Our target was a protein adenylyltransferase, or possibly one domain of it: MEDLKKIIVPVLRRYGVRRAAVFGSFARGEAREDSDLDIIVEFEEGRSLLDLAGLKVELEDVLGRRVDVVTYGSLHPLLRERVLKEEKRIL

Our starting binder was this nanobody: EVQLVESGGGLVQPGGSLRLSCAASGSLSSNYEEAWYRQAPGKGRELVAGITNGGSTEYADSVKGRFTISRDNAKNTLYLQMNSLRPEDTAVYYCAFIFLESFYGPLIIYWGQGTLVTVSS

Folding the sequences together gives this model.
Amino acid sequence: MEDLKKIIVPVLRRYGVRRAAVFGSFARGEAREDSDLDIIVEFEEGRSLLDLAGLKVELEDVLGRRVDVVTYGSLHPLLRERVLKEEKRIL
Amino acid sequence: EVQLVESGGGLVQPGGSLRLSCAASGSLSSNYEEAWYRQAPGKGRELVAGITNGGSTEYADSVKGRFTISRDNAKNTLYLQMNSLRPEDTAVYYCAFIFLESFYGPLIIYWGQGTLVTVSS
């Protein structure tokens, strides 16, 4: 987790992310070599889907694995409570 | 599903111009943003230019004033006009369609297969 944060946090700050957490298999300690990284972010105002895409692309490049990026506003209602309880803050 | 096909790449001298096209086909949601990315050998993909859902354009600092992104809604085609080309613009150029699946869920990016641009004297 700390090694992951050292790689991810600088990228998040360059994209104007003010809050971020990991959820899913990485948050539960169940991640495998081929597991996607699930990350939920809150941007500063004025950010677009282009910014979110840039973040996803750059995170995948530096981590060498697939990254699913979600915003707090795009979190599915059926999953909201579970994700918010299991999330592990990184920024 | 969306299929994206880039064209218009090639070999060009420094200072020259090229126009890239990206033809989109397949079924699309109505809420997407469009972009051109590029990838030079040994580097990650970087955003070159994009059009937001609201119609605003964005450009990488390295291409501002030289490149123009546009779209033709009737042809469902995205363009990148590249002027004053430099050797450092050499890369494979990819078009990308970007959207959130439905109202919820992670970001989805559809990529084309890429078109090579080589700027060499």

With each chain numbered sequentially, the site centred on a target helix carrying L49, L50, A53, K56 and V57. Beside it lay a strand with D68, V69 and V70, and then the stretch around S74 and H76. The nanobody's CDR1 and CDR2 met the start of the helix, its framework covered target V57, and CDR3 reached from the helix across the strand.

Every structure and effect you will meet here is a model's prediction, plausible but untested by experiment. Each variant was compared with the template, meaning the best design up to that point.

We begin in CDR3, with Y104F on the binder: predicted binding was flat against the template. The tyrosine had rested on target H76 and P77, and phenylalanine added S74 and L75, while binder G105 lost its backbone hydrogen bond to S74. The hydroxyl seemed dispensable.

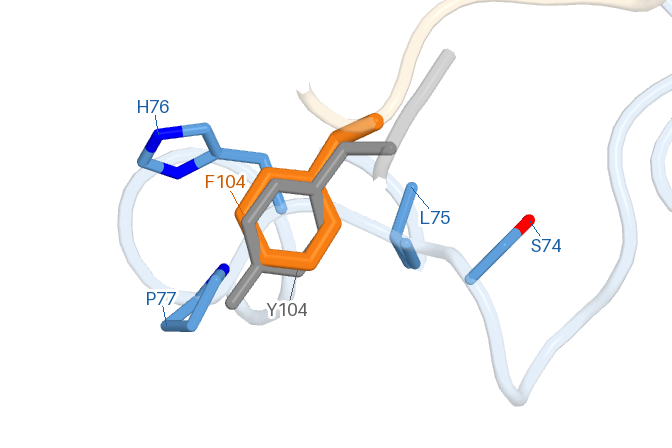
Y104F beside target S74, L75, H76 and P77, with the old side chain gray, the new one orange and the target blue, as in every close-up. These views use one predicted model apiece and draw its polar contacts as dashes; a bond that most other predictions lack is treated as absent in the text.

After T52L in CDR2, the binder was predicted to bind more loosely. Threonine had packed against target L50, and leucine touched both L50 and S48. The extra contact does not explain the loss, though a larger, wholly nonpolar residue may have fitted poorly beside the serine.

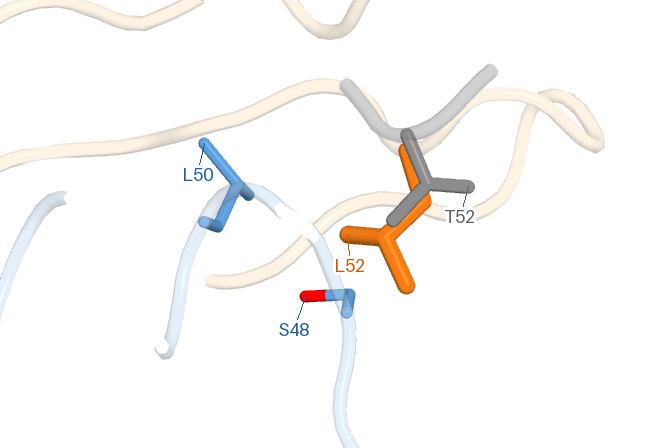
T52L with target S48 and L50.

The modelled outcome of G105L in CDR3 was no real change in binding. Glycine's backbone hydrogen bond to target S74 disappeared, and leucine only grazed V70, so that bond apparently mattered little.

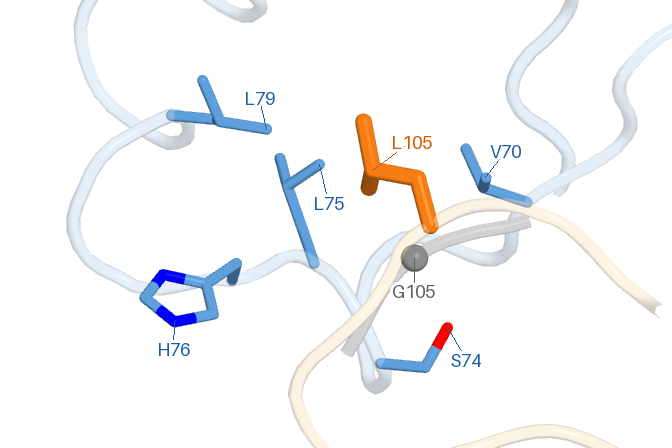
G105L among target V70, S74, L75, H76 and L79.

With Y104L on the binder, computed binding stayed level. Leucine gave up the ring's contacts with target H76 and P77 and just brushed V70 and L79, and the G105 bond was lost. Binder F103 took over the packing on H76, perhaps compensating.

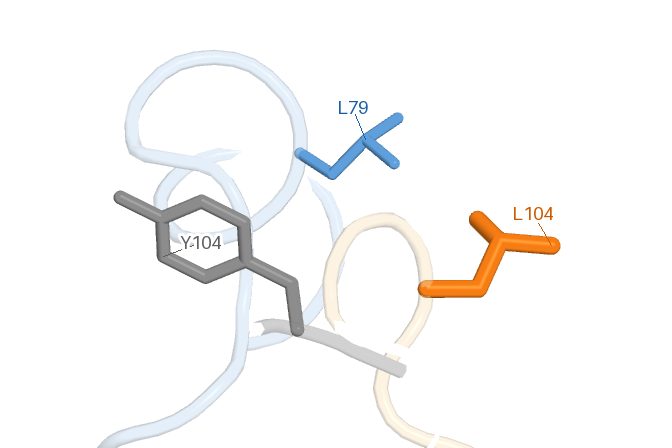
Y104L near target L79, with the old binder laid onto the new pose.

After Y104R, the binder was expected to bind as before. Arginine lay against target L79 instead of H76 and P77, again without the G105 bond. Its charge found no salt bridge.

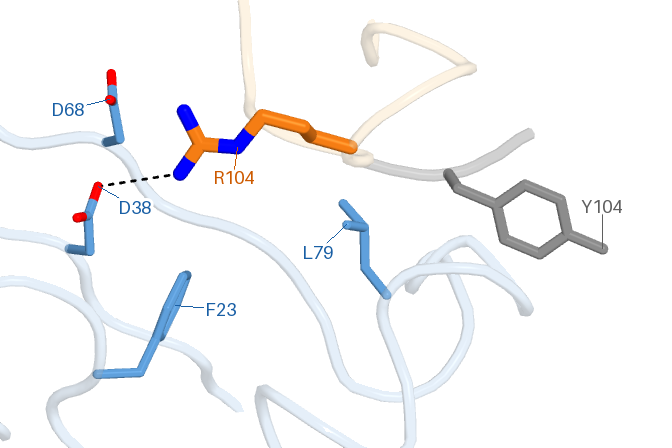
Y104R with target F23, D38, D68 and L79, the old binder overlaid on the new pose.

The predicted outcome of A35M in CDR1 was a loss of binding. Alanine had scarcely reached target L50, whereas methionine packed on L50 and A53, and binder R45, I98 and Y104 gained contacts too. But look at the backbone: binder G105 and L107 lost their hydrogen bonds to target S74 and V69. Since other variants tolerated losing the first, the second is the likelier cost, with methionine's bulk perhaps displacing CDR3.

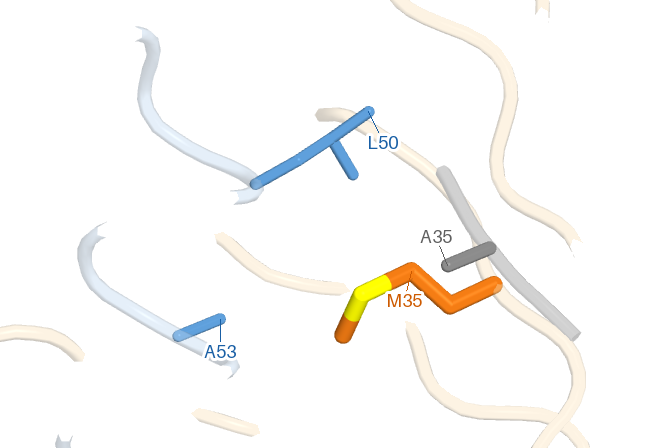
A35M against target L50 and A53.

Then came E58R in CDR2, and predicted binding went up. Glutamate had held its negative charge close to target D51. Arginine kept the packing on L50, formed a salt bridge with D51 and hydrogen-bonded to the backbone of G46, while binder E33 gained a hydrogen bond to target S48. Turning repulsion into attraction plausibly outweighed the contacts that binder L100, G105 and P106 lost. This variant became the template.

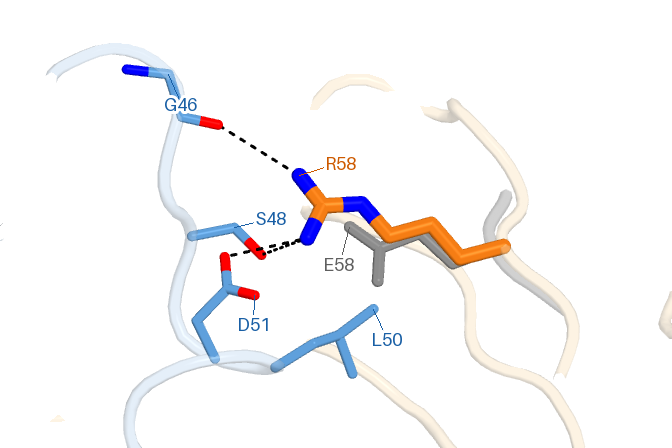
E58R with target G46, S48, L50 and D51.

After Y104I, the binder was expected to hold about as well as this new template. Here tyrosine only skimmed target S74, so little was lost when isoleucine made no lasting contact.

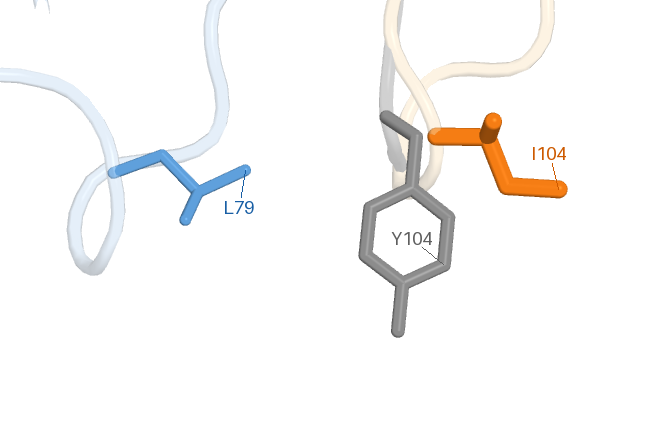
Y104I near target L79.

The computed outcome of L107F in CDR3 was essentially unchanged binding. Leucine sat against target L52, A53 and K56, and phenylalanine kept those and added V69. There was apparently room for a ring, but no reward for it.

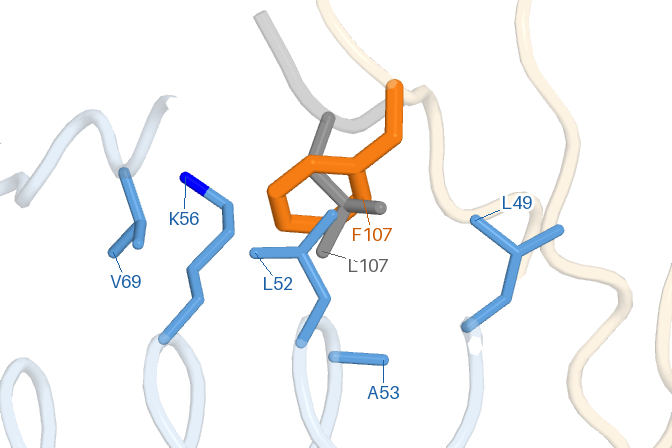
L107F among target L49, L52, A53, K56 and V69.

For E33D in CDR1, modelled binding was flat. Both acids packed on target L49 and L50 and hydrogen-bonded to their backbone, a natural fit because the first turn of a helix exposes unpaired NH groups. The shorter aspartate lost the bond to S48, while binder L100 regained target L49.

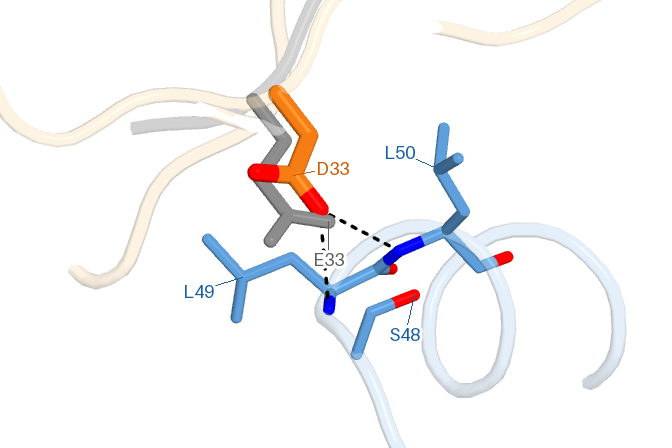
E33D beside target S48, L49 and L50.

After G105Q, the binder was predicted to bind much as it had. Glutamine packed against target S74, which glycine now hardly met, but this small added contact seemed worth little.

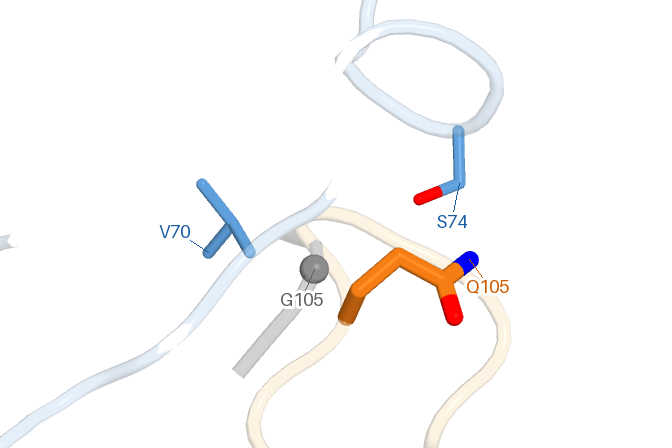
G105Q with target V70 and S74.

The predicted outcome of Y104H was no appreciable shift in binding. Histidine traded tyrosine's glancing touch on target S74 for packing on H76, and binder L100 again reached target L49. Neither brought a clear benefit.

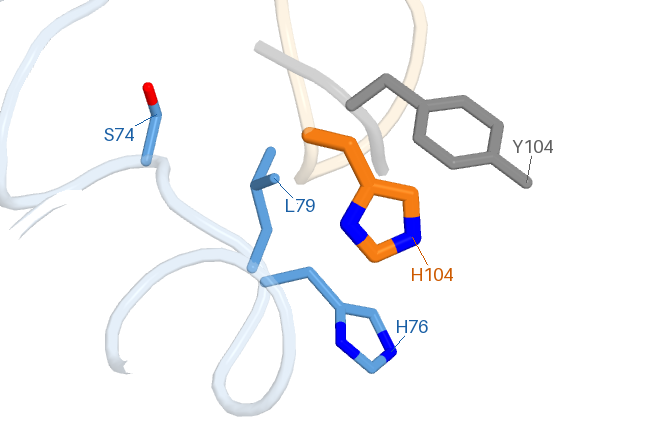
Y104H with target S74, H76 and L79.

With P106K in CDR3, computed binding rose above the template. Proline had only brushed target V69 and V70, whereas lysine lay along D68 and formed a salt bridge with it. Binder L100, F103 and Y104 picked up target L49, L78 and L79 respectively, while framework R45 lost its hold on target V57, E60 and D61. The new charge pair probably helped, though removing proline may also have let the loop settle. This became the template, carrying E58R and P106K.

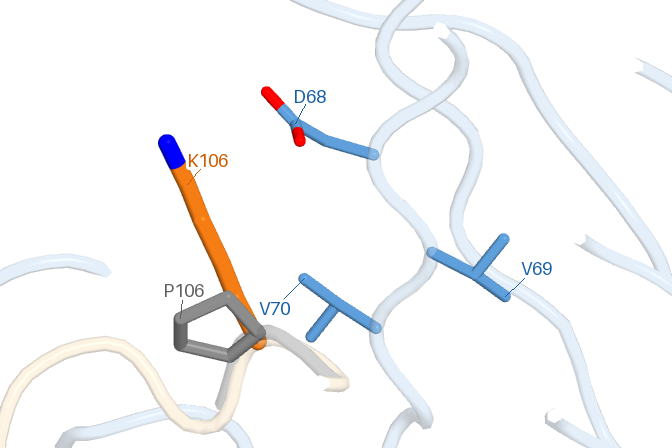
P106K with target D68, V69 and V70.

After Y104W, the binder was predicted to bind as before. Tryptophan leaned on target L79 just as tyrosine now did, and binder K106 added packing on target V70. The larger ring found no new partner.

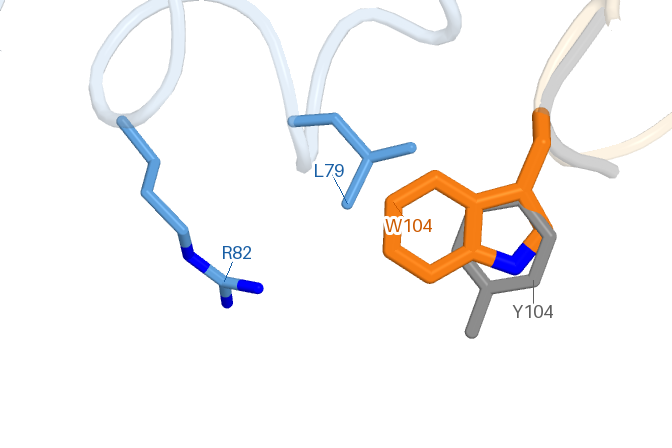
Y104W near target L79 and R82.

The expected outcome of E33D, repeated on this template, was no real change in binding. Aspartate again dropped the bond to target S48 and preserved those to the L49 and L50 backbone, while binder T52 gained packing on target L50. That suggests the backbone bonds were the acid's main job.

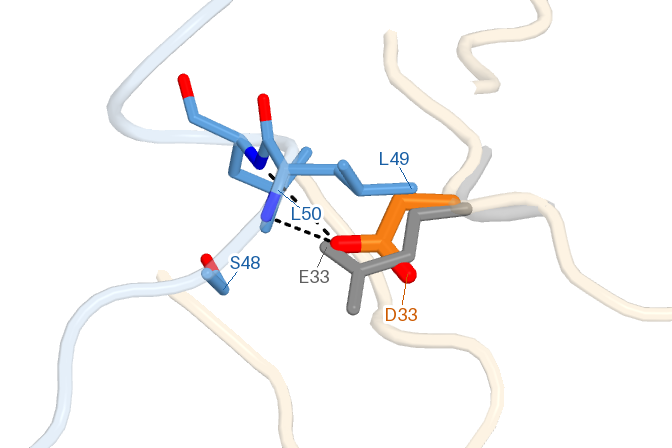
E33D on the updated template, with target S48, L49 and L50.

With S102P in CDR3, predicted binding held steady. Serine had made only slight contact with target H76, and proline made none that persisted. A new hydrogen bond from binder Y37 to the backbone of target G54 brought no evident gain.

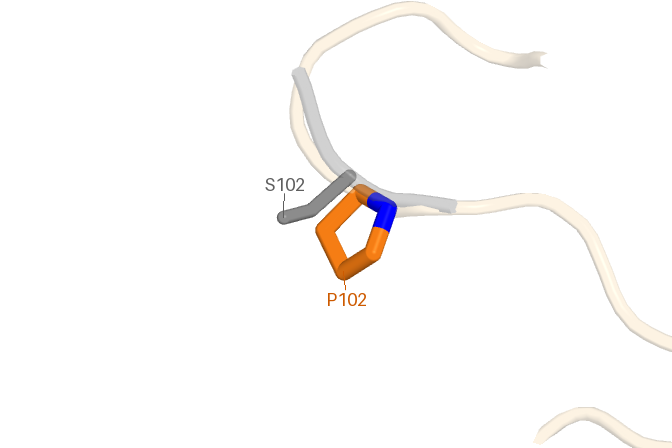
S102P, with no target residue near enough to be drawn.

After L107V, the binder was predicted to bind more tightly. Valine kept leucine's packing on target L52, A53 and K56, along with the backbone hydrogen bond to V69. Binder I98 gained target L50, and binder F103 lost target L78. These contacts do not settle the reason. Since phenylalanine was tolerated here on an earlier template, simple crowding seems unlikely, but valine's branch near the backbone favors an extended shape and may have steadied the pairing with the target strand. The edit was carried into the template.

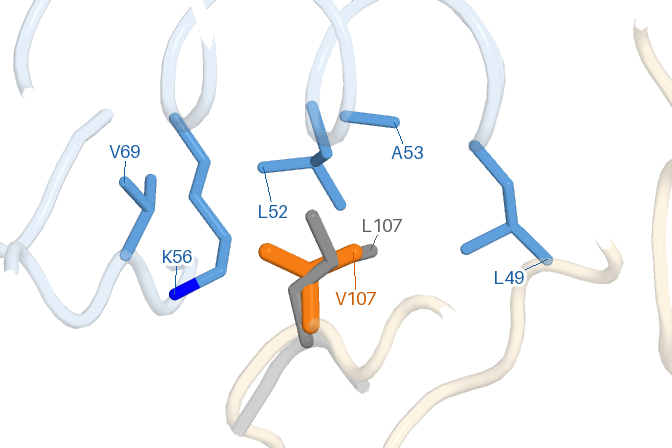
L107V among target L49, L52, A53, K56 and V69.

The modelled outcome of F103V in CDR3 was about the same binding. Phenylalanine had packed on target L79, while valine merely grazed L79 and H76, so this ring apparently contributed little.

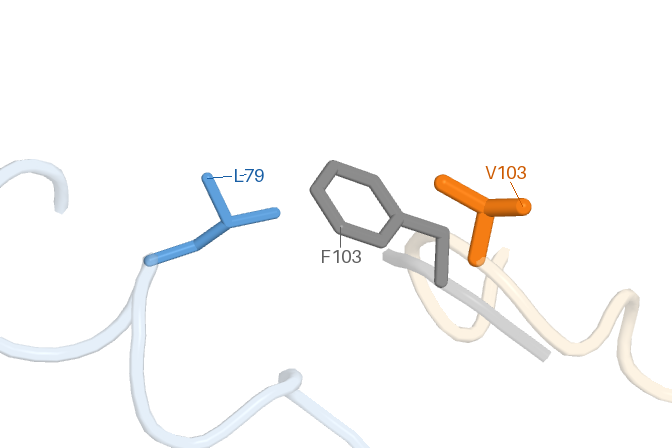
F103V near target L79.

The best design therefore combined E58R, P106K and L107V. It had a confidently modelled interface and was predicted to bind far better than the starting nanobody: EVQLVESGGGLVQPGGSLRLSCAASGSLSSNYEEAWYRQAPGKGRELVAGITNGGSTRYADSVKGRFTISRDNAKNTLYLQMNSLRPEDTAVYYCAFIFLESFYGKVIIYWGQGTLVTVSS

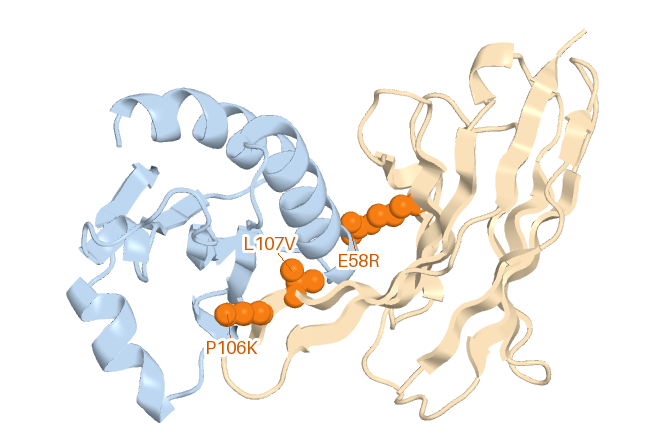
The whole final complex, with the target pale blue, the binder pale orange and the side chains that differ from the start as orange spheres.

So what did this target want from a binder? The predictions favored positive side chains facing its aspartates: arginine at binder position 58 for target D51, and lysine at 106 for target D68. They accepted either acid at binder 33 to cap the helix at target L49 and L50. At binder 107 they favored a hydrophobic residue, valine above the others tried, resting on target L52, A53 and K56 with its backbone bonded to V69. Binder I98, L100 and I109 covered the same helix, and Y37 and W111 covered target V57, although none of these was varied.

The predictions argued against an acid facing target D51, and against the bulkier hydrophobic residues tried at binder 35 and 52, where alanine and threonine did better even with less contact. Binder positions 102 to 105 tolerated every substitution tried and rewarded none. The model favored matching the target's charges and preserving the backbone bonds to its helix and strand over simply adding bulk.